Designing an antibody against an algal ferredoxin-type protein

The target is a 2Fe-2S ferredoxin-type domain-containing protein from Chlamydomonadales, possibly represented here by a single domain. Its sequence is: MVKLTINTKEGPTVELEVESGDKLRDVLMANKVDLYTTWGKVWSCGGGGQCGTCIVDVKSGADILTERTDAEKKKLSGKPESFRLACQTLVGDGENSGAVTIATKP

The binding site consists mostly of loops, and the antibody Fv facing it starts as: VH: EVQLLESGGGLVQPGGSLRLSCAASGFTLSKKTMSWVRQAPGKGLEWVSTIRAGTGRTYDAESVKGRFTISRDNSKNTLYLQMNSLRAEDTAVYYCAKLPPPRDAKGRKDYVNPWGQGTLVTVSS VL: QSALTQPRSVSGSPGQSVTISCTGTRSDDDYLYGVSWYQQHPGKAPKVIIYDASKRPSGVPDRFSGSKSGNTASLTISGLQAEDEADYYCSAYNGRYGLFGGGTKVTVL

Predicted complex (target, then binder):
């Protein structure tokens, strides 16, 4: 299990227990975390990583997460390395455990 | 040394039941996602059932859903497949394996290739 | 039914390279959870040779390489040797369970 702490821009901090290897976007959507800006909701690609609208900032625990995909490297070029696309990020490798803290809407 | 050893295969009539076992050594089975994979004679590999590391959530292929149950006994470091309502098309060699392989993450350690040698299940009148 | 398409067979002479394709149906998510390749000699259990699209486990020769582009993963065997004659399967995980491709027989001429 991975302990996921989510700092939301306008709401309370959310703490979740997540199975290692679950897709970050799916976890956030299932727990009704407001991931997108208004503009991002209009341009959402449905999770394919092509539009770049599901950005989160990884505050700690990056070593728990999977590495950036090619889509992320392209869309997040010029952005801090702590930025990830939630649709392209797995919370763990399927076998690891630990704690991860992210911020939505950086 | 990492090893997986399947047992419990044999001849069974349609509608019958059989329980397969997979004894693991050299690693803690509950810390790994484990799967059963089968191969009918002369055919390709088919994913049957998976049990997730940690919590032990399970997922079954549609072809066996409701008939097969994957489980584990952590005190014996052993994986099981309970097979009920067996059909002729379930005839196959059944492998246990540490599957899926993990997606690479920072700090990822070695991945080794533990598949068992397989156990044959024959479903025939 | 498999959603991963592989050629039924490929062949090459010793020292040549062969490439096996594995094509999924949903390019944006087909390989997000990783793609892996398995080698199976007759009468033997499968053995992983590539995981996470391009990573080799310890003990797998570097003449085996994997790559992914869009919904297509590829396994390349360079410097083909007689012992490489086997069946090769790709596999993708969908977050709950996996699928295998139909398998490709590699023949060394």
């Amino acid at each position: 299990m991975v302990k996921l702490t989510i700092n939301t821009k306008e709401g309370p901090t959310v703490e979740l227990e997540v199975e290692s290897g679950d897709k970050l976007r799916d976890v956030l959507m299932a727990n009704k975390v407001d991931l997108y800006t208004t503009w991002g909701k209009v341009w959402s690609c449905g999770g394919g990583g092509q539009c770049g609208t599901c950005i989160v900032d990884v505050k700690s625990g990056a070593d728990i997460l999977t590495e950036r995909t090619d889509a992320e490297k392209k869309k997040l070029s010029g952005k801090p390395e702590s930025f990830r696309l939630a649709c392209q990020t797995l919370v763990g490798d399927g076998e690891n455990s630990g704690a991860v803290t992210i911020a939505t809407k950086p | 040394e990492v090893q997986l050893l399947e047992s419990g295969g044999g001849l069974v009539q349609p509608g019958g039941s059989l329980r397969l076992s997979c004894a693991a050594s050299g690693f803690t089975l509950s810390k790994k996602t484990m799967s059963w994979v089968r191969q009918a004679p002369g055919k390709g590999l088919e994913w049957v059932s998976t049990i997730r590391a940690g919590t032990g959530r399970t997922y079954d292929a549609e072809s066996v859903k409701g008939r097969f149950t994957i489980s584990r006994d952590n005190s014996k470091n052993t994986l099981y497949l309970q097979m009920n309502s067996l059909r002729a098309e379930d005839t196959a060699v059944y492998y246990c394996a540490k599957l899926p392989p993990p997606r690479d993450a920072k700090g990822r350690k070695d991945y080794v290739n533990p598949w068992g040698q397989g156990t044959l299940v024959t479903v025939s009148s | 039914q498999s959603a991963l398409t592989q050629p039924r067979s490929v062949s090459g002479s010793p020292g040549q390279s062969v490439t096996i394709s594995c094509t999924g149906t949903r390019s944006d998510d087909d390989y997000l959870y990783g793609v892996s390749w398995y080698q199976q000699h007759p009468g033997k259990a499968p053995k992983v040779i590539i995981y996470d699209a391009s990573k080799r486990p310890s003990g797998v020769p570097d003449r085996f390489s994997g790559s992914k582009s869009g919904n297509t993963a590829s396994l390349t065997i360079s410097g083909l040797q007689a012992e490489d004659e086997a069946d090769y399967y790709c596999s993708a995980y969908n977050g709950r369970y996996g699928l295998f491709g139909g398998g490709t027989k590699v023949t060394v001429l």

Binder residues carry H: or L: for the heavy or light chain, and target residues have no prefix. Numbering runs sequentially along each chain. The site includes acidic E19, D22, D63, E67, D93 and E95, along with basic K23 and hydrophobic L90. All structures and binding effects here are computed, not measured. Each step mutates the baseline, meaning the best design so far.

Does H:R52Y make a stronger binder than the starting baseline? No, it is predicted to be weaker. This CDR-H2 arginine forms salt bridges with E19 and D22 and hydrogen-bonds to the S20 backbone. Tyrosine lacks the positive charge that suits this acidic patch, a likely cause, although the mutant cannot be placed reliably on the target.

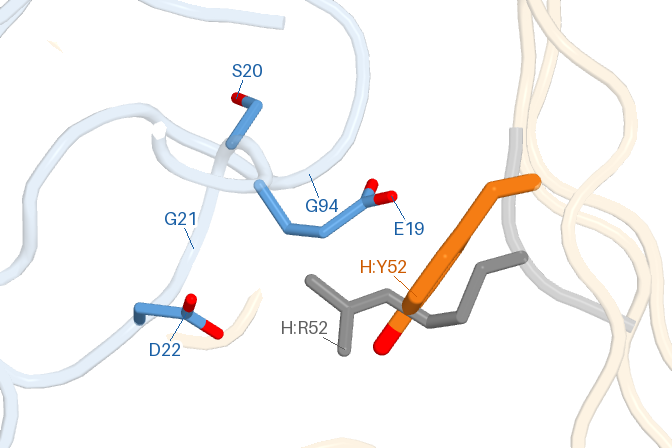
H:R52Y near E19, S20 and D22, with the old side chain gray, the new one orange and target residues blue. In every panel, a dashed line is a polar contact in that particular model; the description keeps to bonds found in a majority of the models.

What does H:D104T + L:L32Y do to complex formation? It is predicted to favor it, and the pair enters the baseline. In CDR-H3, H:D104 sits near the similarly charged E67, whereas neutral threonine rests against L65 and D93. In CDR-L1, leucine's contacts with K23, Q88 and L90 give way to tyrosine's with T69. Relief of repulsion plausibly helps, but the pose also shifts and neither mutation is tested alone.

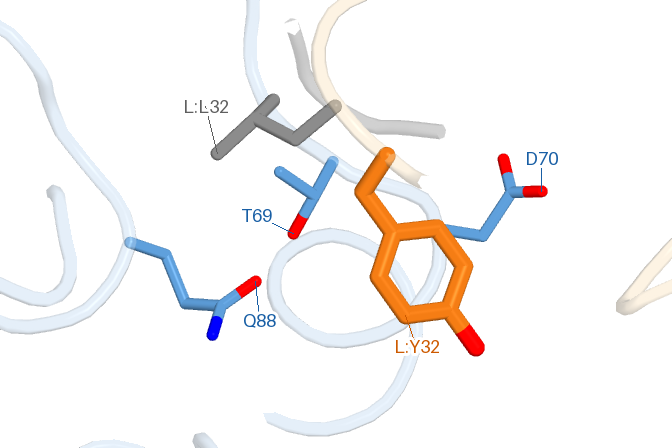
L:L32Y near T69, D70 and Q88, with the old binder overlaid on the new pose.

Is H:P102D + H:R103S + L:Y33F a help, a hindrance or neither? A large hindrance to predicted binding. In the baseline, H:P102 lies against L90 and D93, H:R103 forms a salt bridge with E67, and L:Y33 meets Q88 and L90. The mutant has no dependable pose. Adding an acid while removing a base probably suits this acidic surface poorly, though the effects cannot be separated.

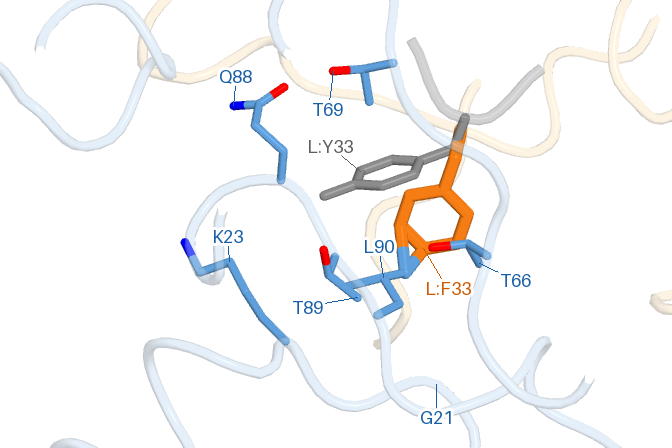
L:Y33F with Q88, T89 and L90.

Does H:K31N + H:R108Y + L:Y32R bind more strongly than the baseline? No, it is modelled as equivalent and is left behind. Heavy position 31 only grazes E95 either way, and light position 32 keeps its T69 contact. The salt bridge from H:R108 to D93 disappears while one forms between H:K106 and D63, perhaps compensating.

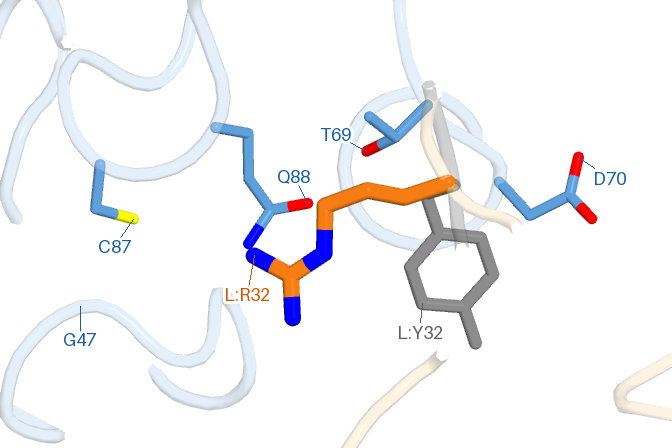
L:Y32R near T69, D70 and Q88.

How does H:T33S + L:D29E affect complex formation? The prediction is little change, so the baseline stays. In CDR-H1, H:T33 hydrogen-bonds to the G94 backbone and, through its own backbone, to E95, while serine merely brushes E95. Light position 29 is peripheral with either acid. The contacts do not explain why the lost bonds cost so little.

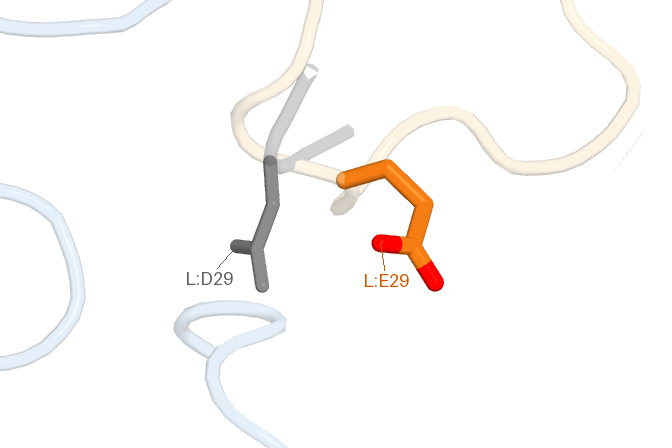
L:D29E, with the old binder overlaid on the new pose and no target residue close enough to draw.

What is the verdict on H:R52Q + H:G56A? It is expected to hinder binding. H:R52 bonds to the S20 backbone, lies against G21 and pairs with D22, while H:G56 hardly reaches E19. No trustworthy pose emerges for the mutant. Glutamine, like tyrosine earlier, removes the charge, which suggests a need for arginine, although the alanine may contribute.

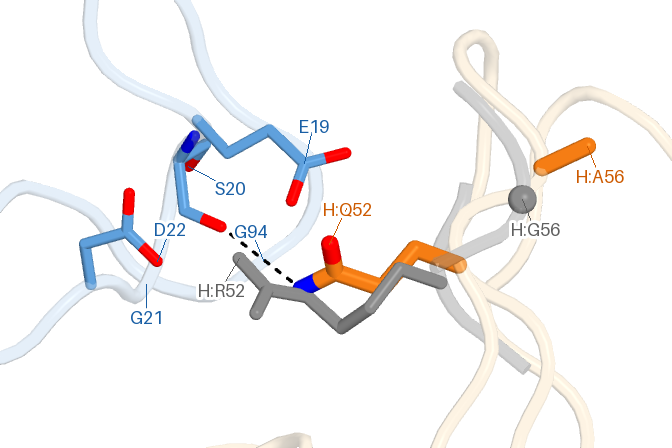
H:R52Q + H:G56A beside E19, S20, G21 and D22.

Is the L:Y33L + L:R96S variant a stronger binder? No, it is predicted to be equivalent and is not kept. Leucine contacts T66 where tyrosine meets Q88 and L90, and position 96 in CDR-L3 only skims the target before and after. An aromatic ring at light position 33 seems dispensable in this baseline.

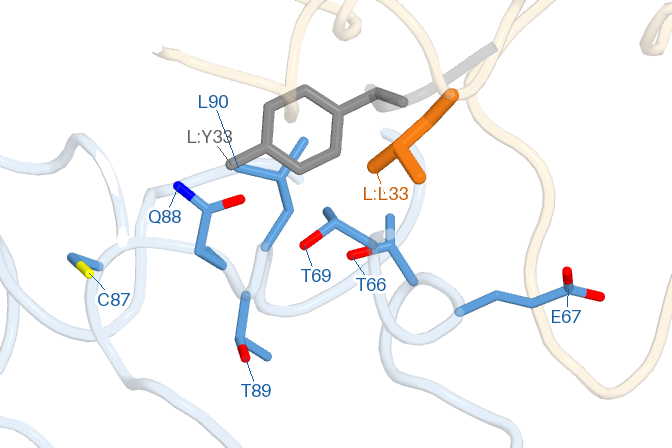
L:Y33L among T66, Q88 and L90.

What happens to complex formation with H:T33V? It is predicted to be favored, and valine joins the baseline. Replacing threonine's hydroxyl with a methyl gives up the hydrogen bond to G94, but valine packs against G94 and E95 and keeps the backbone bond to E95. Elsewhere, H:R52 bonds to the G21 backbone and L:Y93 meets L90. Given serine's looser contact, a branched shape may matter more here than a hydroxyl.

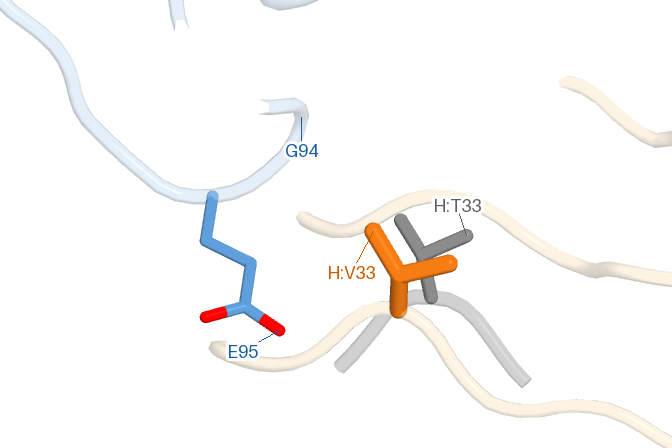
H:T33V beside G94 and E95.

Does H:T55S help or hinder binding? Neither, by prediction, so threonine stays. This CDR-H2 residue contacts M1 and hydrogen-bonds to E19. Serine retains the hydroxyl and the bond but loses the M1 contact, which apparently matters little.

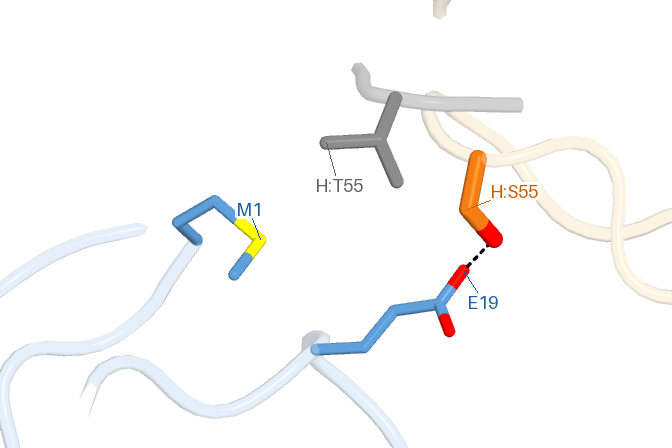
H:T55S with M1 and E19.

Does H:K32R + H:G56L + L:D30N strengthen binding? No, computed binding is about the same, and the baseline holds. Arginine adds a salt bridge to lysine's existing contact with E95, while the other positions make no lasting contact in either form. Losses elsewhere, including the backbone bond between H:A105 and L65, may offset the gain.

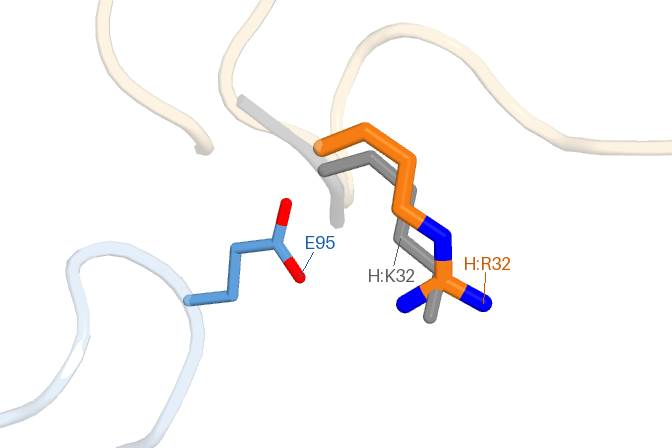
H:K32R beside E95.

How does complex formation respond to H:K106R? It is predicted to be essentially unaffected, and the mutation is dropped. This CDR-H3 lysine scarcely reaches D63, whereas arginine lies against it with a salt bridge and a backbone bond. However, H:A105 loses its bond to L65 and L:Y31 loses its packing against T69 and Q88, so the changes may cancel.

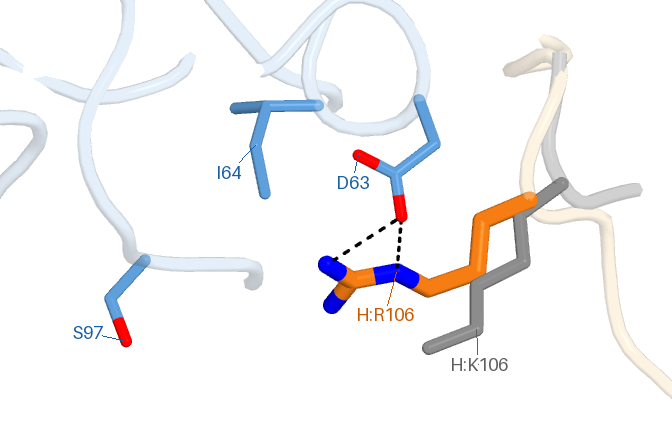
H:K106R near D63, I64 and S97.

Is H:T55S + H:K106I + H:Y111L a help, a hindrance or neither? A predicted help, and all three are carried forward. Where lysine only brushes D63, isoleucine nestles against D63, T66 and E67 and makes a backbone bond with L65. The pose shifts, H:R103 gains a hydrogen bond to T66, and H:R52 pairs with E19. Heavy position 55 loses its E19 bond, and heavy position 111 has no stable contact either way. Isoleucine is the likeliest contributor, since even polar residues offer carbon surfaces for packing, but it is not tested alone.

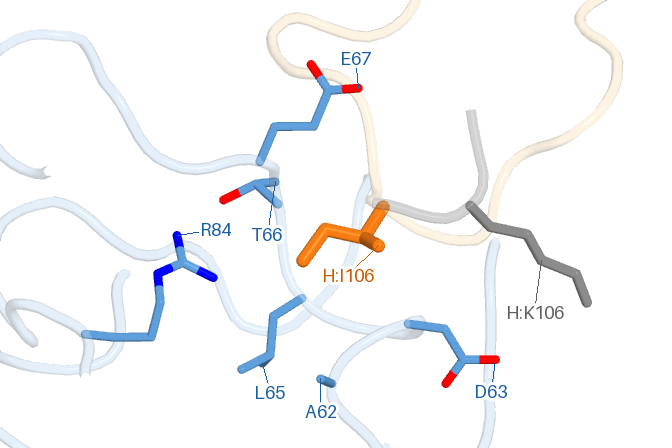
H:K106I among D63, L65, T66 and E67.

Is H:T104S + H:A105P a stronger binder than this baseline? No, it is modelled as weaker. Serine keeps threonine's backbone bond to E67 but loses the packing against it, while proline contacts D93 as alanine does. The missing methyl or proline's constraint on the loop could be responsible.

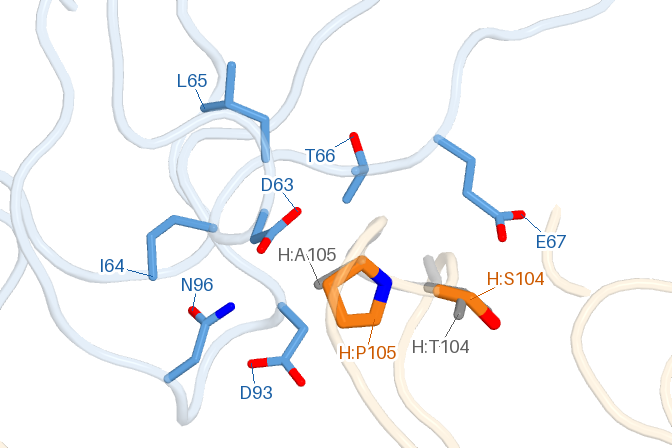
H:T104S + H:A105P near L65, E67 and D93.

What does H:I106S + L:Y33F mean for complex formation? It is predicted to be disfavored. Serine keeps contact with D63 and bonds to L65, but no longer packs against T66 and E67, and H:R103 loses hydrogen bonds to both. Phenylalanine settles against L90, where tyrosine only grazes K23, C87 and Q88. Lost bulk at heavy position 106 is a plausible cause, though L:Y33F may share the blame.

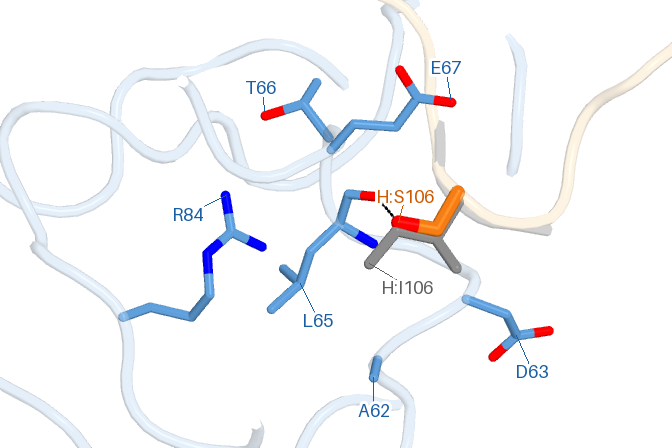
H:I106S with D63, L65, T66 and E67.

What is the verdict on L:Y31M? It is expected neither to help nor to hinder binding, so tyrosine stays. Methionine gives up this CDR-L1 position's contact with K23, and H:R103 loses hydrogen bonds. Neighboring L:Y32 picks up K23 and bonds to the C87 backbone, which may compensate.

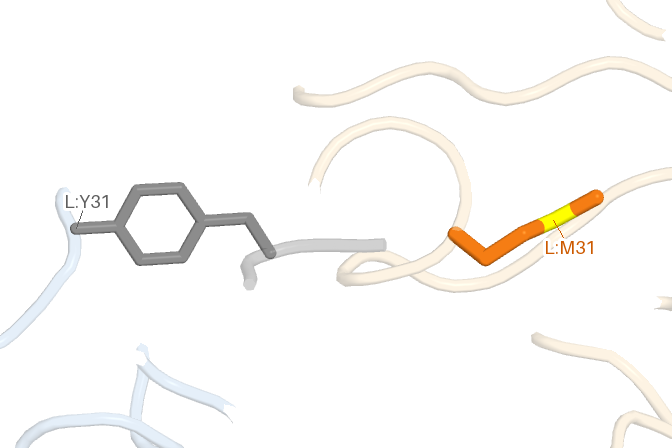
L:Y31M, with the old binder overlaid on the new pose and no target residue near enough to show.

Does H:T104P + H:I106R make a stronger binder? No, the prediction is weaker binding. Proline preserves threonine's contacts with E67. Arginine keeps the L65 backbone bond and touches A62 and D63, but gives up isoleucine's packing against T66 and E67, while H:R103 loses its T66 bond and L90 contact. This resembles the serine result at heavy position 106, although proline may also strain the loop.

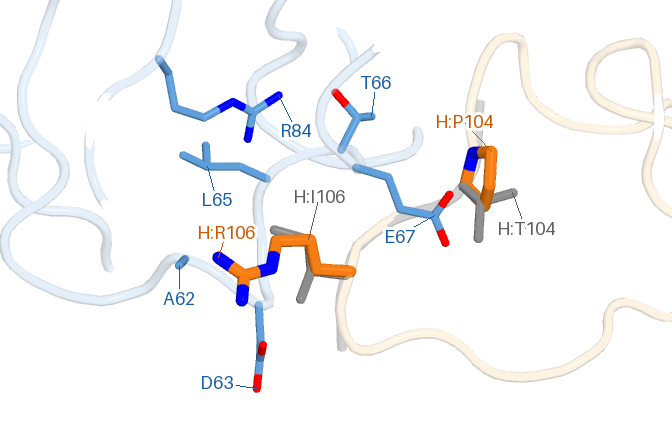
H:T104P + H:I106R near A62, D63, T66 and E67.

The best design carries H:T33V + H:T55S + H:D104T + H:K106I + H:Y111L + L:L32Y. Its predicted binding is far better than that of the start, with moderate confidence in the modelled interface. Its sequence is: VH: EVQLLESGGGLVQPGGSLRLSCAASGFTLSKKVMSWVRQAPGKGLEWVSTIRAGSGRTYDAESVKGRFTISRDNSKNTLYLQMNSLRAEDTAVYYCAKLPPPRTAIGRKDLVNPWGQGTLVTVSS VL: QSALTQPRSVSGSPGQSVTISCTGTRSDDDYYYGVSWYQQHPGKAPKVIIYDASKRPSGVPDRFSGSKSGNTASLTISGLQAEDEADYYCSAYNGRYGLFGGGTKVTVL

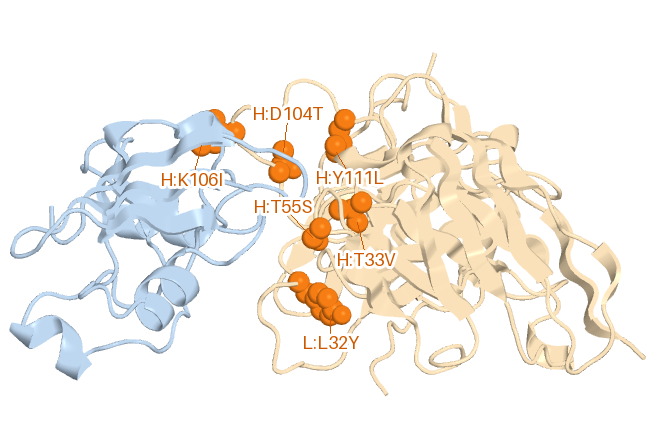
The final complex, with the target pale blue, the binder pale orange and side chains that differ from the start as orange spheres.

Against this target, the predictions favor positive charges facing the acidic loops. The best supported is H:R52, beside E19 and S20. In the final model, H:K98 also pairs with E95, H:R108 with D93, L:K55 with E67 and L:R96 with D22. An added salt bridge does not by itself ensure a gain.

The predictions also favor branched, uncharged side chains that fit closely: H:V33 against E95, H:T104 against E67, and H:I106 across D63, T66 and E67. Only the valine's benefit is isolated. CDR-H3 carries much of the interface through backbone bonds to D63, L65 and E67 and through H:R103, which reaches T66 and L90, while several CDR-L1 positions tolerate change. The results argue against neutralizing H:R52 and, less directly because the mutations come in groups, against losing H:R103, placing acids at heavy positions 102 or 104, putting proline at heavy positions 104 or 105, or exchanging H:I106 for a small polar or charged residue.